# A nanobody against a Myxococcales antibiotic biosynthesis monooxygenase

A methionine offers its flexible, greasy side chain from a helix of the target, an antibiotic biosynthesis monooxygenase from a Myxococcales bacterium. Nearby lie hydrophobic strand residues and a loop carrying a glutamate. All structures and binding outcomes here are computed, not measured.

Target sequence: MSTTNHHVQVIARLQVQPDKVEPMLDLMTRLSESSKAAPGNVRFDVLQCDGDPTAFVTHETWANAAAADAHMGSGYVGQALAALGTMLAAEPAIVRYTQIA

Starting nanobody: QVQLQESGGGSVQPGGSLTLSCAASGYTSIIKKVGWFRQAPGKENEGVAAIGNILGTTTYADSVKGRFTISRDNAKDTVYLRMNSLKPEDTAIYYCASKIYLRPPGEEYDYWGQGTQVTVSS

Predicted structure:
Amino acid sequence: MSTTNHHVQVIARLQVQPDKVEPMLDLMTRLSESSKAAPGNVRFDVLQCDGDPTAFVTHETWANAAAADAHMGSGYVGQALAALGTMLAAEPAIVRYTQIA
Amino acid sequence: QVQLQESGGGSVQPGGSLTLSCAASGYTSIIKKVGWFRQAPGKENEGVAAIGNILGTTTYADSVKGRFTISRDNAKDTVYLRMNSLKPEDTAIYYCASKIYLRPPGEEYDYWGQGTQVTVSS
């Protein structure tokens, strides 16, 4: 039996404007560094779509809901979301998932 | 974790205008969108307008399109509802509400203000 079933999985889907791909790479690198250092972070992967360089996904694992909420409410996430406000082509989708396999 | 405070309600004659404010405090970076809702006497709560926190994408109920405008001042963490061409049927308690990230998809909003009365009569 694994206690990791209480881990919180989060996927953020982010779509940037075509001319914002390079700034997005920089932003995601800094966000990843801060997020991996945050209490309760188990995973923070940033992926770029092979067929669409403007499409990005994060796959995040947090030890519990409190850690995920603290991350989401942090100053460094707030700054990232503010920067994304000038870069995104669509509203971000940031959704919690339960791992089933 | 998010507190919402409405203001700007009051009484006006038909055809008048009012602007409602919704000031957010607490962990405001977790807000996905803010919506305005209203409940008239004897009726169910209905959505009026909503605005996305990041891009400011707006939606409106059909009954208010062209008359109401929702807007956001990110520097003040405040959302506004400008109501023009008010009709008696707009009389209601108006509530602001926020939907936050990391909750299940759906229509439910997570945090609610206390409400502000809008009365439209001659």

Numbering runs sequentially along each chain, without an antibody scheme. Initially, the binder's CDR1 meets target Met72, CDR2 lies against the target loop around Glu91, and CDR3 reaches between the Met72 helix and the target strands. Each candidate is built on the current lead and compared with it.

## Tyrosine 101 to valine

Once valine replaces this CDR3 tyrosine, predicted affinity is much lower. The ring rests against target Met72, Pro92 and Ile94, a span probably too wide for valine. The candidate has no reliable pose, so the starting design stays.

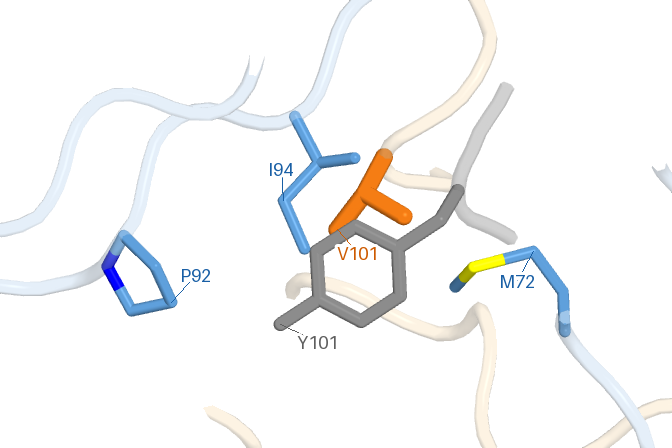
Tyrosine 101 to valine, with the old side chain gray, the new one orange, and target Met72, Pro92 and Ile94 blue. The close-ups each come from a single predicted structure, whose polar contacts are dashed; the text counts only contacts that most of the models share.

## Leucine 55 to threonine, leucine 102 to isoleucine

Consider this pair, which worsens predicted binding. In CDR2, Leu55 covers target Leu88, Ala90 and Glu91; in CDR3, Leu102 nestles among target Val10, Ala68, Met72 and Ile94. Added polarity at 55 or earlier branching at 102 could spoil the fit, but the pose is too uncertain to tell.

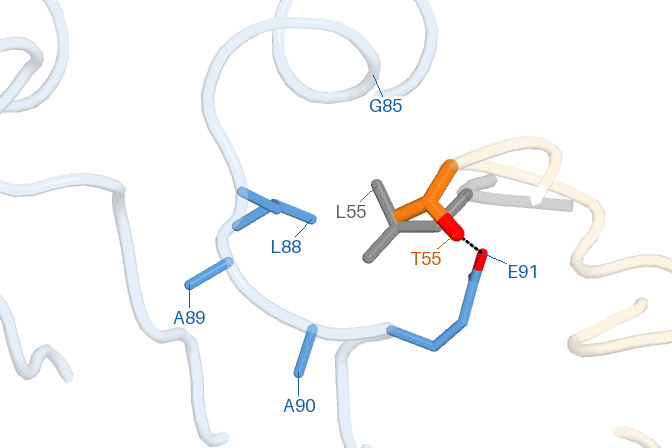
Leucine 55 to threonine, beside target Leu88, Ala90 and Glu91.

## Glycine 52 to tyrosine, leucine 55 to tryptophan, threonine 57 to lysine

Honestly, this CDR2 candidate looks like a large step backward in predicted binding. In the lead, Gly52 only grazes target Glu91, while Thr57 and the Leu55 backbone hydrogen-bond to it. The new rings may crowd the loop, though no dependable placement emerges to show that.

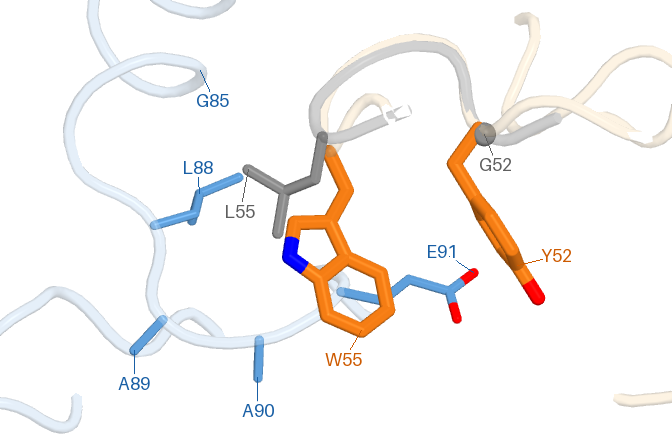
Leucine 55 to tryptophan and glycine 52 to tyrosine, near target Leu88 and Glu91.

## Isoleucine 54 to leucine, glycine 56 to serine, tyrosine 101 to histidine

With these changes, modelled binding deteriorates relative to the lead. In CDR2, Leu54 preserves the contacts with target Leu81 and Pro92, but Ser56 lacks glycine's backbone hydrogen bond to target Glu91. The smaller, more polar His101 keeps target Met72 and Ile94 but loses Pro92, and binder Leu102 slips off Ile94. Any of these losses could contribute.

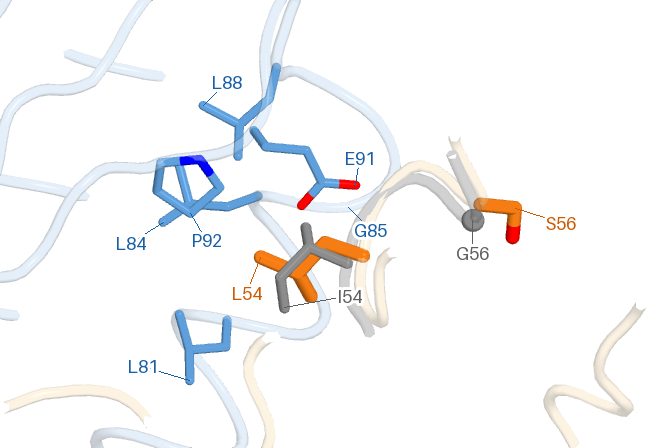
Isoleucine 54 to leucine and glycine 56 to serine, beside target Leu81, Glu91 and Pro92.

## Threonine 57 to serine, leucine 102 to isoleucine

The computed verdict on this pair is weaker binding. Serine keeps a hydroxyl that could bond to target Glu91, while isoleucine moves a branch toward the backbone in the pocket by target Ile94. No trustworthy pose results. Ile102 now features in two weaker candidates, though never alone.

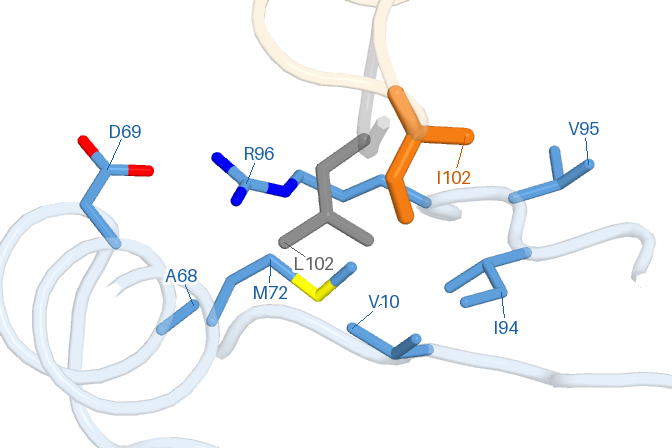
Leucine 102 to isoleucine, among target Val10, Ala68, Met72 and Ile94.

## Isoleucine 54 to alanine, threonine 57 to proline, tyrosine 101 to phenylalanine

In this candidate, predicted binding is far weaker than in the lead. Alanine removes bulk that met target Leu81 and Pro92, proline cannot donate a hydrogen bond to target Glu91, and phenylalanine keeps the ring but drops its hydroxyl. Their effects cannot be separated, and the pose is unresolved.

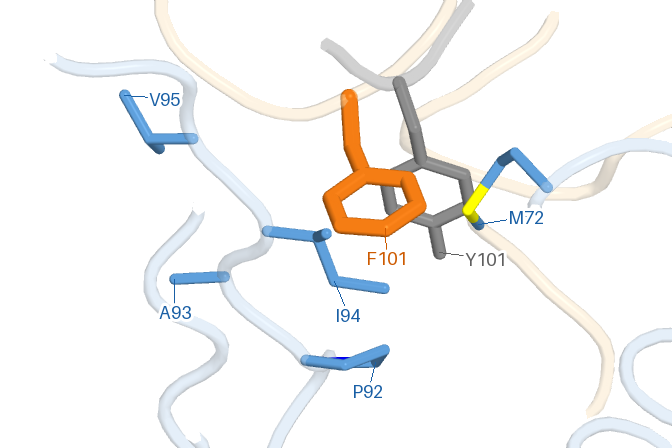
Tyrosine 101 to phenylalanine, laid onto the earlier design's pose, with target Met72, Pro92 and Ile94.

## Isoleucine 30 to leucine

Once leucine occupies position 30 in CDR1, predicted affinity is higher. Both isomers lean on target Met72, but binder Tyr27 now settles against target Asp69, Ala70 and Gly73, while binder Gly56 loses its hydrogen bond to target Glu91. The different branching may let CDR1 lie closer along the helix. This becomes the current lead.

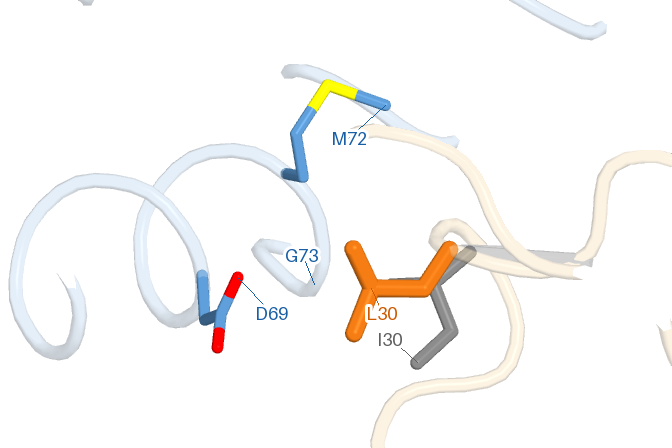
Isoleucine 30 to leucine, beside target Asp69, Met72 and Gly73.

## Isoleucine 54 to valine, leucine 55 to isoleucine

Consider these neighboring CDR2 changes, which improve predicted binding. Val54 trades target Leu81 for Leu84 and keeps Pro92, while Ile55 covers target Gly85, Leu88, Ala90 and Glu91, as leucine does in the lead. The backbone at binder positions 54 through 57 gains hydrogen bonds to Glu91, suggesting a better-seated loop.

That apparently outweighs losing binder Tyr101's contact with target Pro92 and binder Leu102's backbone bond to target Ile94. Both changes carry forward.

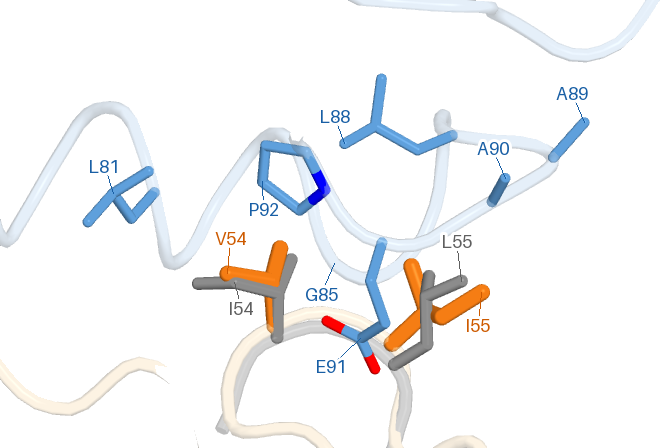
Leucine 55 to isoleucine and isoleucine 54 to valine, with target Leu81, Leu88, Glu91 and Pro92.

## Leucine 102 to alanine

Honestly, alanine here looks like a step backward in modelled binding. It makes a backbone hydrogen bond with target Ile94 and touches target Arg96, but gives up leucine's packing against Val10, Ala68, Met72 and Ile94. Binder Arg103 also loses its salt bridge to target Asp69. A methyl group probably leaves the pocket underfilled.

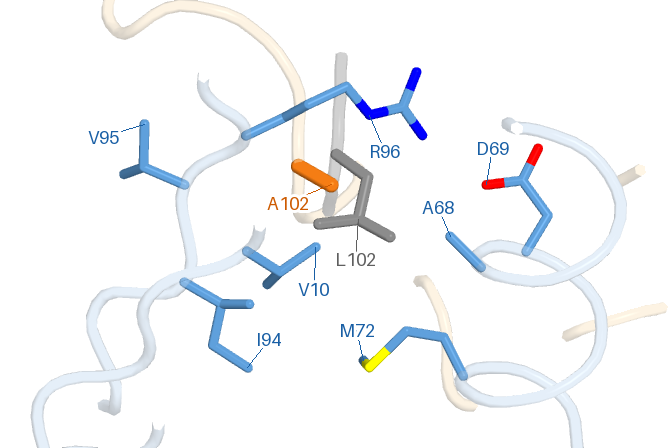
Leucine 102 to alanine, with target Val10, Met72, Ile94 and Arg96.

## Valine 34 to isoleucine, isoleucine 100 to proline, glycine 106 to threonine

For this candidate, predicted binding deteriorates. Neither position 34 in CDR1 nor 100 and 106 in CDR3 touch the target consistently, before or after, so contacts offer no explanation. Adding proline and removing glycine both restrict the backbone, which might distort CDR3.

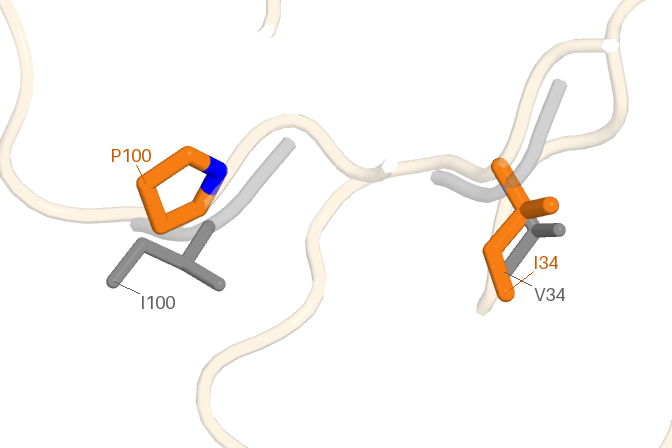
Valine 34 to isoleucine and isoleucine 100 to proline, with no target residue close enough to draw.

## Asparagine 53 to threonine

The predicted verdict on threonine at this CDR2 position is steady binding. Either small polar residue merely brushes target Glu91. Binder Thr57 gains packing against that glutamate without evident benefit, and the lead stands.

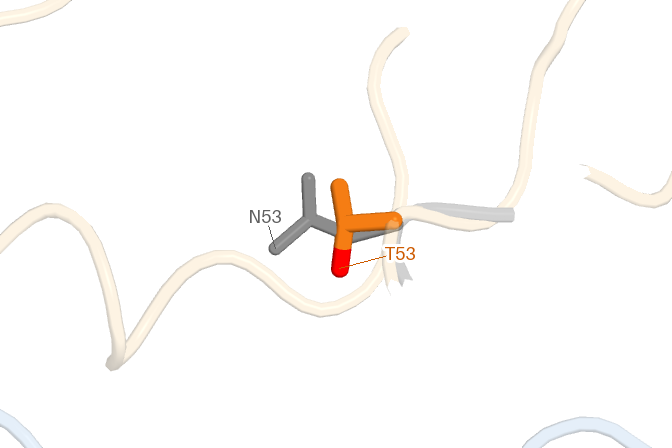
Asparagine 53 to threonine, with no target residue close enough to draw.

## Leucine 30 to threonine, lysine 32 to alanine, asparagine 53 to threonine

In this candidate, modelled binding is stronger than in the lead. Thr30 still meets target Met72, position 32 in CDR1 has no lasting contact either way, and Thr53 stays peripheral. Binder Thr57 gains packing on target Glu91, while binder Tyr27 leaves target Gly73.

Thr53 alone is neutral, which points toward the CDR1 changes, but the contacts do not explain the gain. All three carry forward.

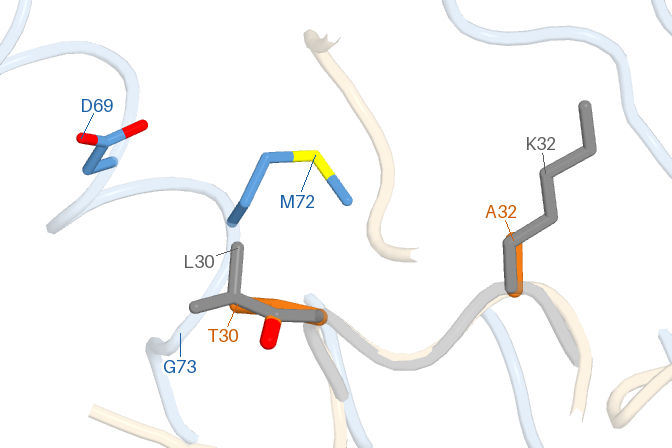
Leucine 30 to threonine and lysine 32 to alanine, near target Asp69, Met72 and Gly73.

## Isoleucine 55 to leucine

Once leucine returns to position 55, predicted affinity is lower. It keeps isoleucine's contacts and the backbone bond to target Glu91, and even adds target Ala89, so lost contacts are not the explanation. Isoleucine's shape may suit the loop better, and this reversal suggests it contributed to the earlier CDR2 gain.

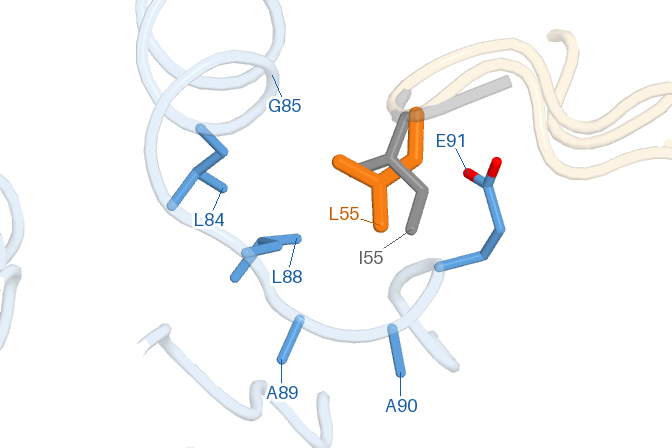
Isoleucine 55 to leucine, beside target Leu88, Ala89, Ala90 and Glu91.

## Tyrosine 101 to isoleucine, leucine 102 to tryptophan

Consider this CDR3 pair, which sharply worsens predicted binding. In the current lead, Tyr101 again reaches target Pro92 and Leu102 again bonds to the backbone of target Ile94. Ile101 loses Pro92, while Trp102 leaves target Val10, Ala68 and Ile94 to lie against Met72 and Arg96, as though too large to enter. Binder Arg103's salt bridge also disappears.

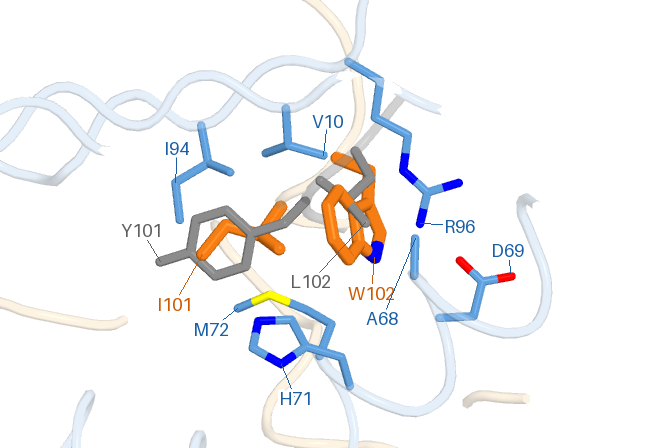
Leucine 102 to tryptophan and tyrosine 101 to isoleucine, with target Val10, Met72, Ile94 and Arg96.

## Threonine 53 to valine

Honestly, valine here looks like a wash for predicted binding. Swapping a hydroxyl for a methyl leaves only the same glancing contact with target Glu91, so polarity seems to matter little. The lead keeps Thr53.

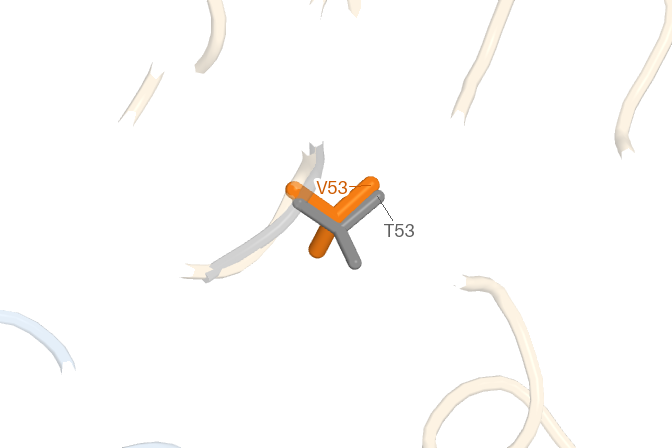
Threonine 53 to valine, with no target residue close enough to draw.

## Threonine 57 to lysine, leucine 102 to phenylalanine

With this pair, computed binding deteriorates greatly. Lys57 retains the backbone bond to target Glu91 but loses the packing and forms no salt bridge, despite its opposite charge. Phe102 keeps most of leucine's contacts but exchanges target Ala68 for Arg96, and binder Arg103 parts from target Asp69. The ring may fit poorly, though either change could be responsible.

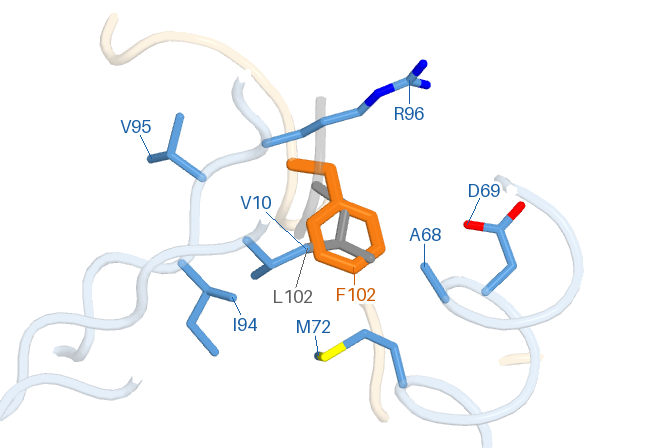
Leucine 102 to phenylalanine, with target Val10, Ala68, Ile94 and Arg96.

## Glycine 52 to aspartate, isoleucine 55 to tryptophan

The modelled verdict on these CDR2 changes is much weaker binding. Aspartate brings negative charge near target Glu91, and tryptophan puts a broad ring where isoleucine meets target Gly85 and Leu88. Repulsion and crowding are both plausible, but there is no credible pose to check.

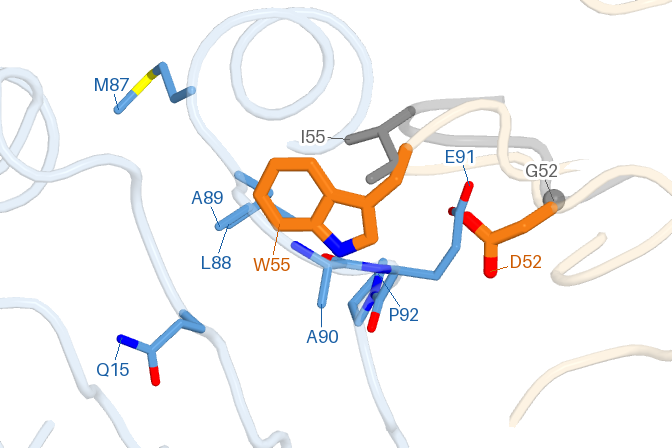
Isoleucine 55 to tryptophan and glycine 52 to aspartate, laid onto the earlier design's pose, near target Leu88 and Glu91.

## Threonine 30 to valine

In the valine candidate, predicted binding is about as strong as in the lead. The similarly shaped side chain still meets target Met72. Binder Ser29 loses its hydrogen bond to the Met72 backbone and binder Arg103 its salt bridge to target Asp69, so neither seems indispensable. Thr30 stays.

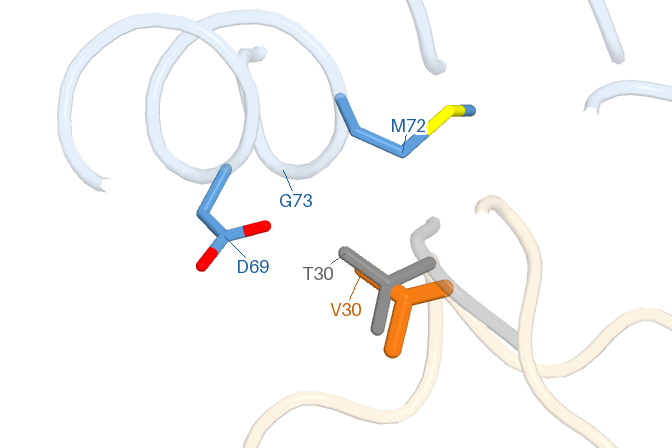
Threonine 30 to valine, beside target Asp69, Met72 and Gly73.

## Isoleucine 55 to aspartate, leucine 102 to methionine

Once both changes are in, predicted affinity is far lower, and the binder's placement is uncertain. Aspartate puts a charge against a mostly nonpolar patch beside target Glu91, a likely penalty. Methionine remains hydrophobic but lacks leucine's branch for the pocket by target Val10; its own effect is unknown.

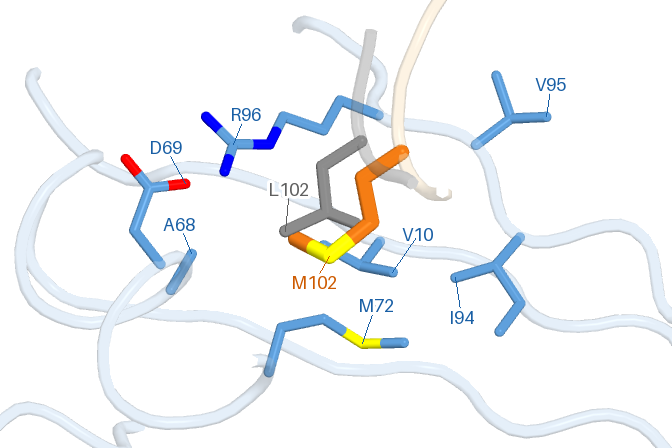
Leucine 102 to methionine, among target Val10, Ala68, Met72 and Ile94.

## The best design

The best design carries Thr30, Ala32, Thr53, Val54 and Ile55, with CDR3 unchanged. It is predicted to bind far better than the start, with a confidently modelled interface.

Final sequence: QVQLQESGGGSVQPGGSLTLSCAASGYTSTIAKVGWFRQAPGKENEGVAAIGTVIGTTTYADSVKGRFTISRDNAKDTVYLRMNSLKPEDTAIYYCASKIYLRPPGEEYDYWGQGTQVTVSS

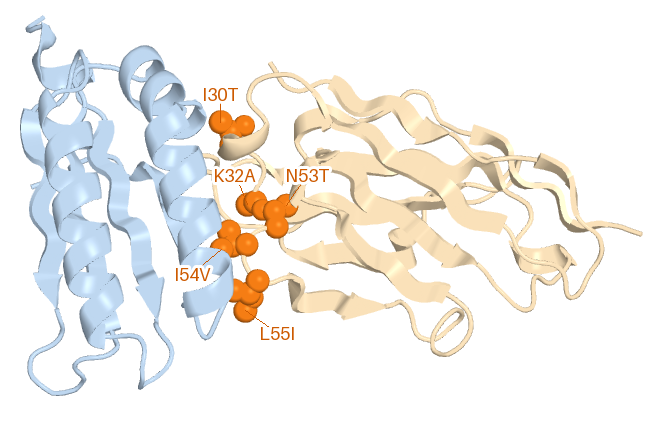
The final complex, with the target pale blue, the binder pale orange, and side chains differing from the start as orange spheres.

## What this target wants

The predictions favor hydrophobic side chains of the right shape at two patches. In CDR3, keep Tyr101 across target Met72, Pro92 and Ile94, and Leu102 among target Val10, Ala68, Met72 and Ile94. Neighboring binder Arg103 can pair with target Asp69.

In CDR2, they favor compact, branched Val54 and Ile55 against the target surface from Leu84 to Pro92, with the binder backbone through Gly56 and Thr57 hydrogen-bonding to target Glu91. In CDR1, threonine or valine at 30 suits target Met72, while position 53 in CDR2 is tolerant.

They disfavor shrinking binder residue 101 or 102. Large rings at 52, 55 or 102, charges at 52, 55 or 57, and a more constrained CDR3 also look best avoided, although those warnings come from combined changes.